# Sequence changes at the interface of a minibinder and a bacterial reductase

The surface that the binder covers on 2-hydroxy-3-oxopropionate reductase from Escherichia coli is a largely hydrophobic patch of β-strands, bordered by helices and loops. The binder has 64 residues and presents two helices and two strands to it. All structures and outcomes described here come from computation, and none from measurement.

Target sequence: MKLGFIGLGIMGTPMAINLARADHQLHVTTIGPVADELLSLGAVSVETARQVTDASDIIFIMVPDTPQVEDVLFGENGCTKASLKGKTIVDMSSISPIETKRFARQVNETGRRLSRCASLRR

Starting binder sequence: QPSDEFIKLNGGENPKYSASERREMLFKLIDELSKLKSKDEILAAIKRTLRELYGDDPSYYAFQ

Modelled complex:
């Protein structure tokens, strides 16, 4: 299974290690170094959330707060800059459910625009 | 402000679980996923946990 994991802090690193110990192909990105144990388990470190998203079928996000989730999704090299067709993004960050719902709607709008071409209006 | 009306339909100001409880449930999900191999089983486990955390609202699911 091709999995992505964005955010390798105190909570994210042990989660990613658990996934890498399974027979899952894992692509990861984080600010700072990737734990040696995770790399030794065969996880592939990439530079951007877009690259994680392009390489994966299911993408997990575990970052500190709402501004980081927003940047991971919509920033210059964010997940929505990748092809999202057939992919699942799971925000596991401890942010308000209200913000999670808002971000989920925004991701859906981005996918709808990409799939409808230039003839669509908002 | 643009987001306020969507919040109130799902009890967004008083969630069922604390932030700590949500973290525990998500970590438990990851442990469960480490034992699953099928895409269908993995997606079902994710959907079950998200429904428990955020309610039965499809806008919580990752998108195609």
């Amino acid at each position: 299974m091709k999995l992505g994991f964005i955010g390798l802090g105190i909570m994210g690193t042990p989660m990613a290690i658990n996934l890498a110990r399974a027979d899952h192909q894992l692509h990861v990105t984080t600010i700072g170094p990737v734990a040696d144990e995770l790399l030794s388990l065969g996880a592939v470190s990439v530079e951007t959330a877009r690259q994680v998203t392009d390489a994966s079928d299911i993408i997990f996000i575990m970052v500190p707060d709402t501004p980081q989730v927003e940047d991971v999704l919509f920033g210059e090299n964010g997940c929505t800059k990748a092809s999202l067709k057939g992919k699942t993004i799971v925000d596991m960050s401890s942010i308000s459910p209200i913000e999670t719902k808002r971000f989920a709607r925004q991701v859906n709008e981005t996918g709808r625009r990409l799939s409808r071409c230039a003839s669509l209006r908002r | 402000q643009p987001s306020d009306e969507f919040i109130k339909l799902n009890g967004g100001e008083n969630p069922k679980y604390s932030a700590s409880e949500r973290r525990e449930m998500l970590f438990k999900l990851i442990d469960e996923l480490s034992k699953l191999k099928s895409k269908d089983e993995i997606l079902a486990a994710i959907k079950r946990t998200l429904r428990e955390l955020y309610g039965d609202d499809p806008s919580y699911y990752a998108f195609q």

In the starting model, binder helix 1 places Leu26, Phe27 and Ile30 among the target's methionines, while helix 2 lays Leu43 and Ile46 against its strands. Each variant is made from, and compared with, the best design so far, called the parent sequence. Residues belong to the binder unless assigned to the target.

## 1. Leu26 to Gln and Ile46 to Lys

The predicted effect of Leu26 to Gln with Ile46 to Lys on binding is strongly negative. In the parent, Leu26 rests on target Met92, and Ile46 on target Ile58, Phe60 and Val90. The variant cannot be placed reliably. Burying an amide and a charge in these oily sites is probably costly, although their contributions cannot be separated.

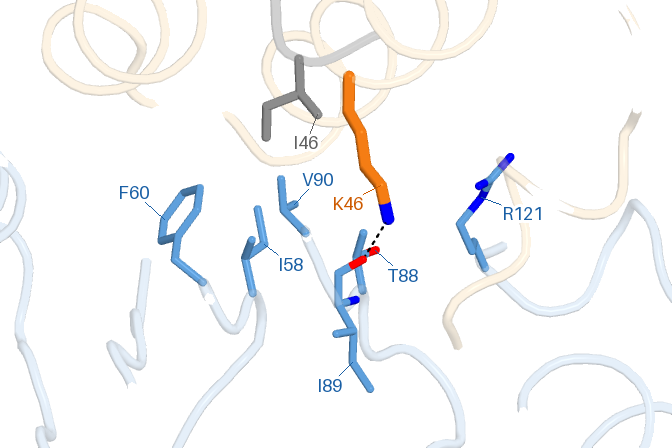
Ile46 (gray) to Lys (orange), with target residues including Ile58, Phe60 and Val90 in blue. These views use one predicted model apiece and draw its polar contacts as dashes; the text follows the consensus of the predictions, so the two can differ.

## 2. Ser34 to Glu and Phe63 to Leu

In a word, the prediction for Ser34 to Glu with Phe63 to Leu is neutral. Both original residues only graze the target, whereas Glu34 meets target Asn18 and Ala22, and Leu63 meets target Ile89 and Val107. The binder shifts and loses some packing at Ile30, Ile46 and Ala62, which may cancel the gains.

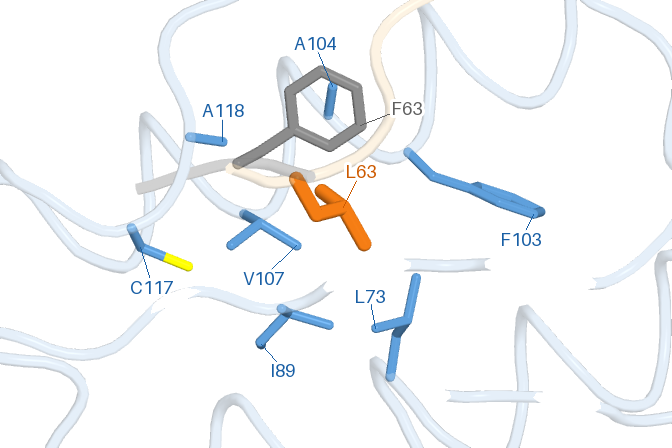
Phe63 to Leu near target Ile89 and Val107, with the old binder superposed on the new pose.

## 3. Phe6 to Asp

Modelled with the target, the Phe6 to Asp variant seems to bind about as well as the parent. Neither residue makes a steady contact from strand 1 in this pose, which may explain why so different a side chain is tolerated.

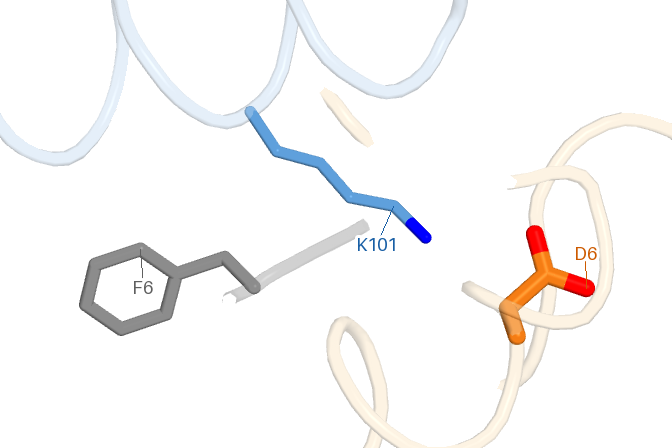
Phe6 to Asp near target Lys101, with the old binder superposed on the new pose.

## 4. Glu5 to Arg

The computed consequence of Glu5 to Arg is strengthened binding, and this variant becomes the parent sequence. Glu5 has no lasting contact, but Arg5 lies against target Leu84 and Val107 and forms a backbone hydrogen bond with target Ile89. The pose shifts, bringing Asp4 to target Thr88 and Phe6 onto target Leu73 and Ile89, at the expense of some helix packing. The benefit plausibly comes from strand 1 pairing with the target's strand, as in a β-sheet.

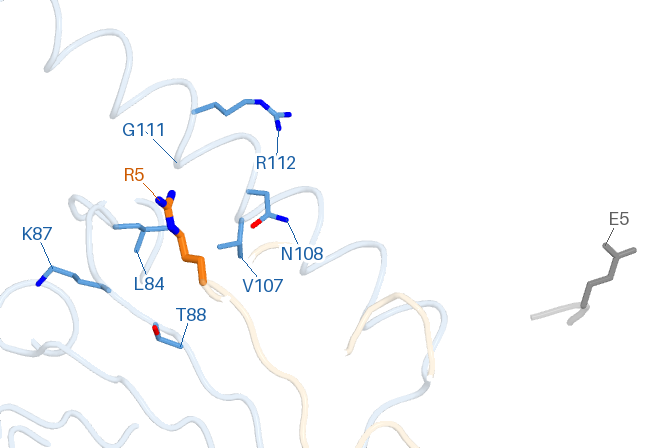
Glu5 to Arg near target Leu84 and Val107, with the old binder superposed on the new pose.

## 5. Ile46 to Tyr

Modelling suggests that Ile46 to Tyr costs the binder much of its affinity. Ile46 sits on target Phe60 and Val90, and with tyrosine no dependable pose emerges. The large ring and its hydroxyl probably fit poorly. Together with the earlier lysine variant, this points to a site suited to compact, nonpolar residues.

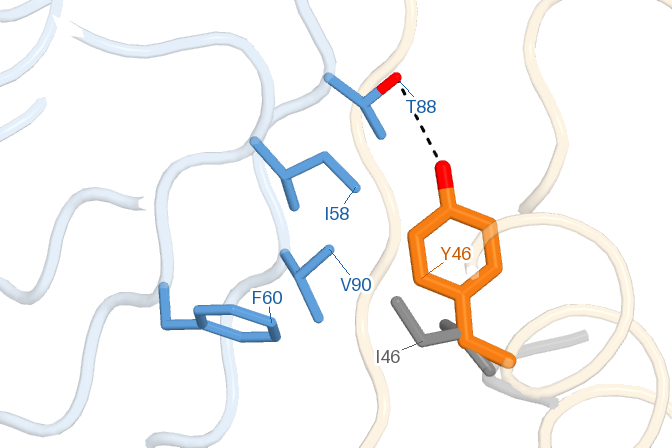
Ile46 to Tyr among target Ile58, Phe60, Thr88 and Val90.

## 6. Tyr60 to Ile

Tyr60 to Ile has an essentially neutral effect on predicted binding. Although this loop residue touches target Lys101 in the starting model, it has no steady partner in the current parent, and isoleucine finds none either.

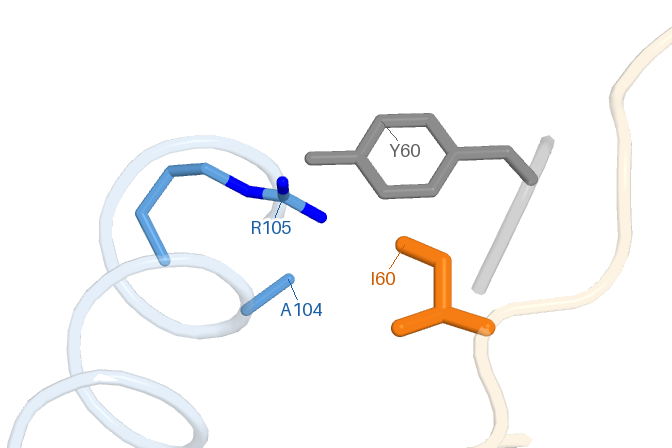
Tyr60 to Ile near target Ala104 and Arg105, with the old binder superposed on the new pose.

## 7. Ile7 to Leu

The computed result of Ile7 to Leu is best summed up as neutral. Leucine keeps the contact with target Thr88 and adds target Val90. The backbone hydrogen bonds to target Ile89 and Asp91 persist, and these may matter more than the branching of the side chain.

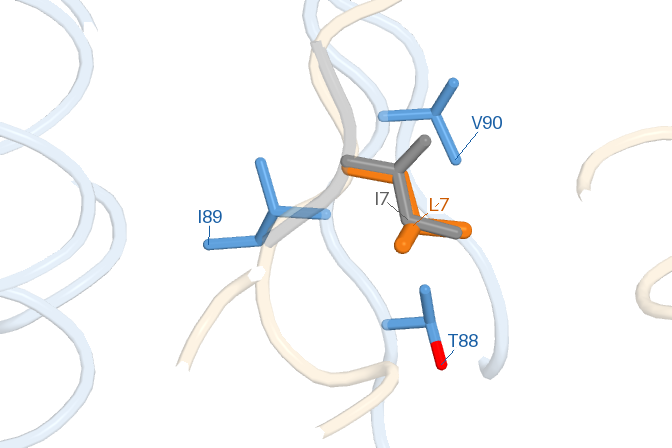
Ile7 to Leu beside target Thr88, Ile89 and Val90.

## 8. Gly11 to Leu

The Gly11 to Leu variant appears no different as a binder in the modelled complex. Glycine only skims the surface, while leucine reaches from the loop onto target Pro97 and Thr100. The hydrogen bond between Asp4 and target Thr88 disappears, possibly offsetting the added packing.

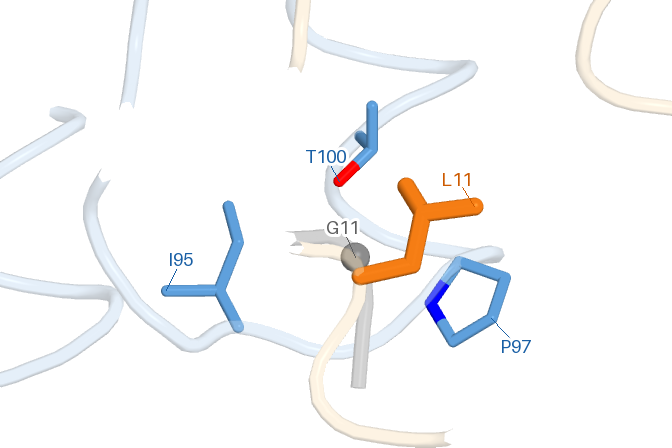
Gly11 to Leu beside target Ile95, Pro97 and Thr100.

## 9. Leu43 to Asn

The expected consequence of Leu43 to Asn is preserved binding. Leucine in helix 2 leans on target Ile58 and Thr88, which the polar asparagine scarcely reaches. This packing therefore seems dispensable, even though it lies only a turn from the sensitive Ile46.

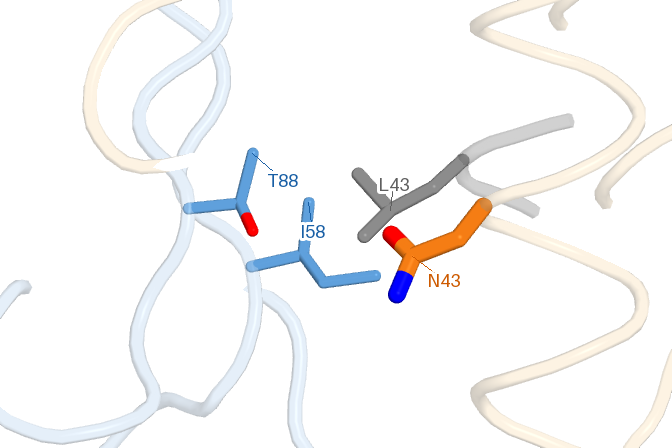
Leu43 to Asn beside target Ile58 and Thr88.

## 10. Ile30 to Leu and Lys39 to Asp

Modelling indicates that, with Ile30 to Leu and Lys39 to Asp, the binder loses affinity. It adopts a different pose, in which residue 30 keeps target Met15 and Met92 but trades target Asn18 and Leu19 for target Phe5 and Phe60. Asp39 retains target Met1 but lacks the lysine's contact with target Ile58 and its hydrogen bond to the backbone of target Gly86. Either altered branching or the shorter, acidic side chain could be responsible.

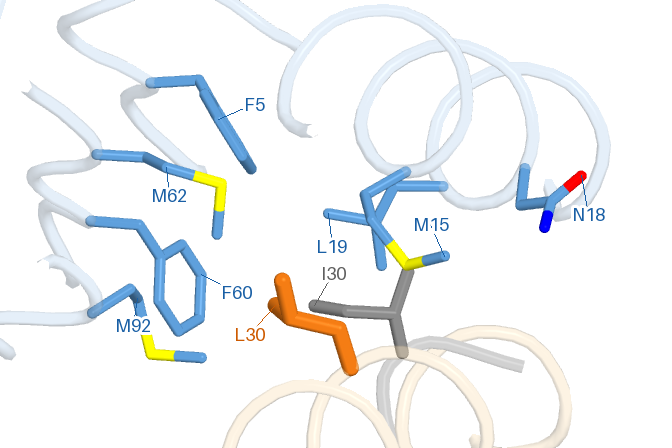
Ile30 to Leu among target Phe5, Met15, Phe60 and Met92.

## 11. Asn10 to Ser

The modelled effect of Asn10 to Ser on binding is neutral. Asparagine lies along the target loop from Met92 to Ser94 and hydrogen-bonds to its backbone. The smaller serine touches only target Met92, but Leu9 now meets that residue too and may compensate.

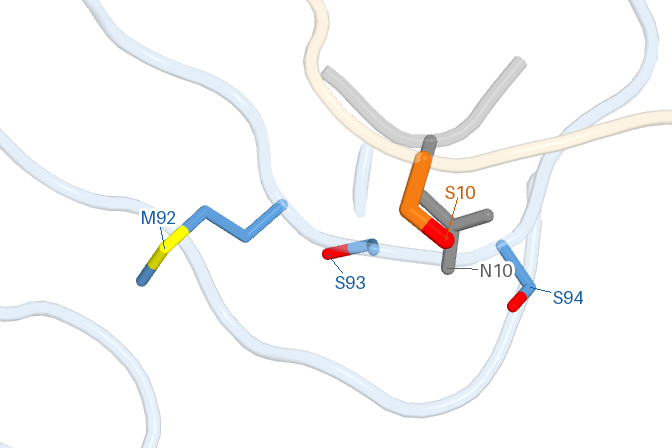
Asn10 to Ser beside target Met92, Ser93 and Ser94.

## 12. Arg5 to Leu and Lys8 to Thr

In a word, the prediction for Arg5 to Leu with Lys8 to Thr is better, and both changes enter the parent sequence. Leu5 keeps the arginine's backbone bond and its contacts with target Leu84 and Val107, nonpolar partners that plausibly prefer leucine. Thr8 retains only target Thr100, giving up the lysine's salt bridge to target Asp91 and its contacts with target Ser93 and Ile95. Threonine's preference for strands may help, but neither change can be credited alone.

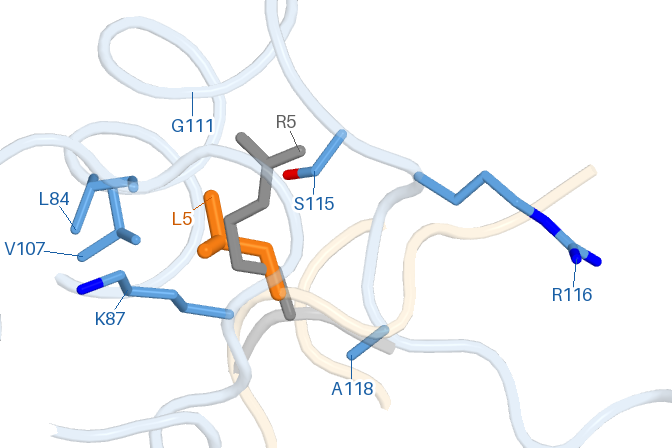
Arg5 to Leu near target Leu84, Lys87 and Val107.

## 13. Arg23 to Asn and Phe27 to Leu

The variant with Arg23 to Asn and Phe27 to Leu is, as modelled, seemingly the parent's equal as a binder. Residue 23 still touches target Met11, and Leu27 keeps target Met11 and Met15 while losing target Pro14. An aromatic ring seems unnecessary here, although a new hydrogen bond from Ser34 to target Asn18 could mask a loss.

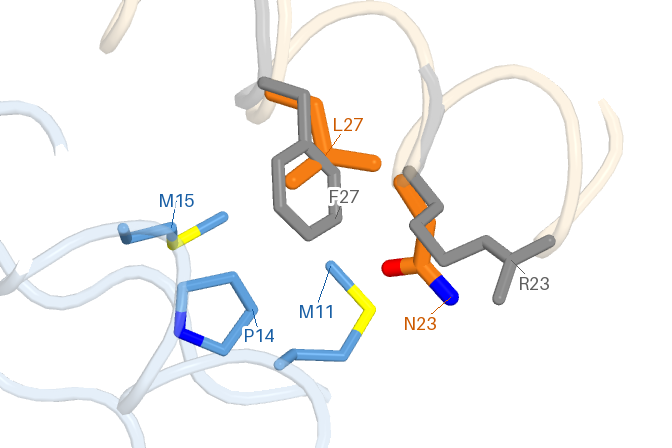
Phe27 to Leu and Arg23 to Asn beside target Met11, Pro14 and Met15.

## 14. Lys37 to Ser and Tyr61 to Phe

Lys37 to Ser with Tyr61 to Phe leaves predicted binding preserved. Loop residue 37 only brushes target Met1 in either form, and residue 61 in strand 2 has no steady contact, so the interface probably has little stake in either.

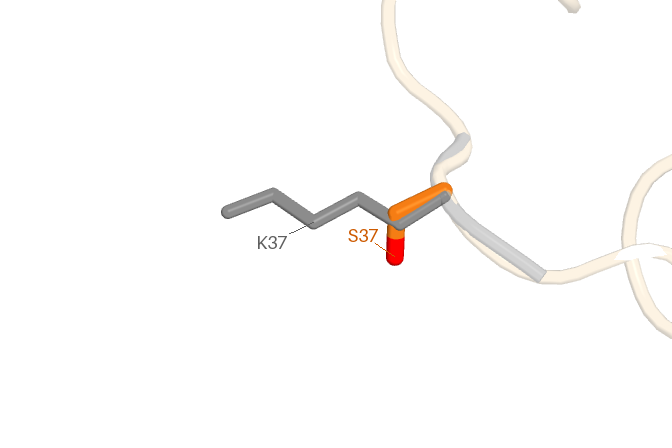
Lys37 to Ser, with no target residue near enough to be drawn.

## 15. Asp4 to Tyr

Modelling suggests that, upon changing Asp4 to Tyr, the binder gains greatly in affinity, and the change is carried forward. Both residues make the same backbone hydrogen bond to target Thr88, so their own contacts do not explain the gain. Elsewhere, Ser34 bonds to target Asn18 and Ala62 meets target Asn108, while Ile7 and Lys39 lose some packing.

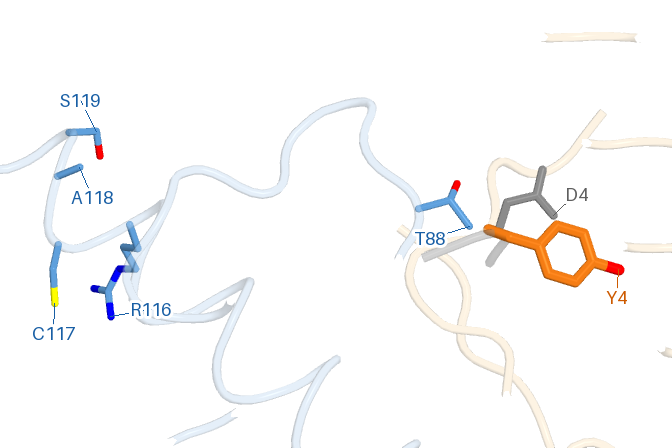
Asp4 to Tyr near target Thr88 and the target segment from Arg116 to Ser119.

## 16. Thr8 to Asn and Pro58 to Glu

The computed effect of Thr8 to Asn with Pro58 to Glu on binding is strongly negative. Asn8 keeps target Thr100, adds target Ile95 and hydrogen-bonds to target Asp91, while residue 58 remains without steady contact. However, Asn10, Gly11 and Gln64 lose backbone hydrogen bonds with target Ile95, Thr100 and Leu84, respectively. Asparagine's weaker strand preference or the loss of proline's rigidity may disturb the backbone.

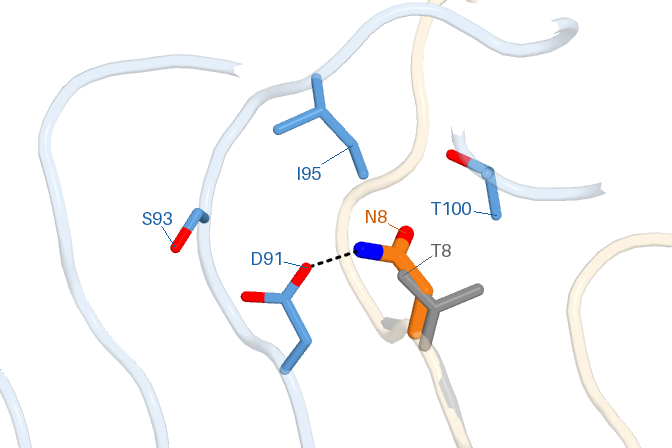
Thr8 to Asn among target Asp91, Ser93, Ile95 and Thr100.

## 17. Asp31 to Arg and Leu33 to Pro

Put briefly, the prediction for Asp31 to Arg with Leu33 to Pro is far worse. Residue 31 hardly meets target Asn18 in either form. Pro33 keeps the backbone bond to target His24 but loses the leucine's packing against target Phe60, and Asn10 and Gly11 also lose hydrogen bonds. Proline tends to distort helices and is the likelier cause, though it is not tested alone.

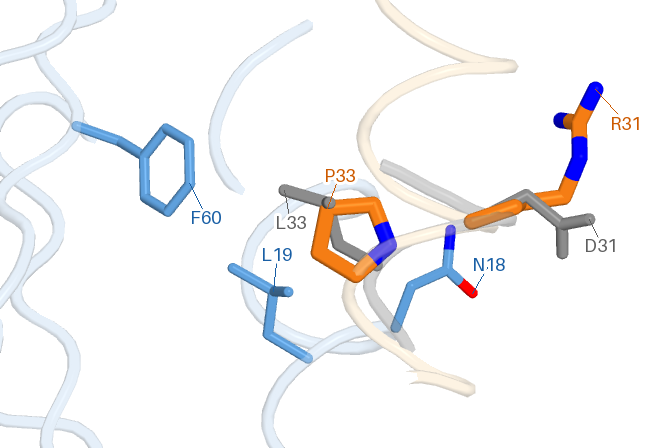
Leu33 to Pro and Asp31 to Arg near target Asn18, Leu19 and Phe60.

## 18. Leu9 to Arg and Leu26 to Ile

Modelled in the complex, the variant with Leu9 to Arg and Leu26 to Ile seems a much weaker binder. Leu9 covers target Val90 and pairs with the backbone of target Asp91, whereas Arg9 lies against target Met11 and Ser94. Ile26 keeps target Met92 and adds target Met15. The pose shifts, and Tyr4 and Leu5 lose contacts. Arginine may avoid the nonpolar site and pull strand 1 with it, although Ile26 could contribute.

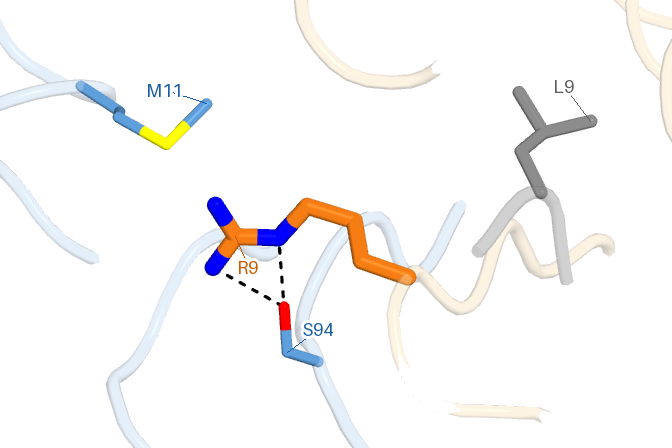
Leu9 to Arg near target Met11 and Ser94, with the old binder superposed on the new pose.

## The final design and what the target favors

The best design is variant 15, which differs from the start by Asp4 to Tyr, Glu5 to Leu (by way of Arg) and Lys8 to Thr. Its interface is modelled with confidence, and its predicted binding is far better than that of the starting design.

Final binder sequence: QPSYLFITLNGGENPKYSASERREMLFKLIDELSKLKSKDEILAAIKRTLRELYGDDPSYYAFQ

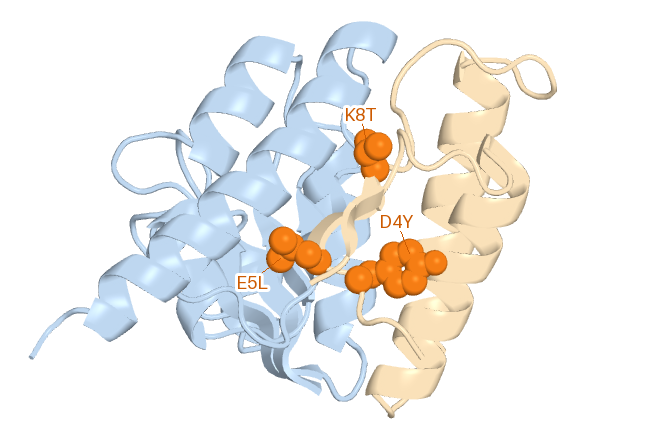
The final complex, with the target in pale blue, the binder in pale orange and the side chains that differ from the start as orange spheres.

The predictions favor a binder whose residues 5, 7 and 9 pair through the backbone with target Ile89 and Asp91, followed by a loop bonded to target Ile95 and Thr100. The preferred side chains are tyrosine at position 4 and, in combination, leucine at 5 and threonine at 8. Isoleucine or leucine serves at 7, and Leu9 covers target Val90. Phe6 sits among mostly hydrophobic target residues, and its tolerance of aspartate was seen only in the earlier pose.

On the helices, the predictions favor retaining aliphatic residues at 26, 30, 33 and 46, against target Met15, Phe60, Val90 and Met92. Positions 23, 27 and 43 appear more permissive, as do the peripheral 37, 60 and 61. A bulky, polar ring at 46 is the clearest thing to avoid. Paired changes also caution against charge at 9 or 46, glutamine at 26, proline at 33, Leu30 with Asp39, and Asn8 with Glu58. Extra side-chain contacts do not by themselves improve predicted binding, particularly when backbone hydrogen bonds are lost in exchange.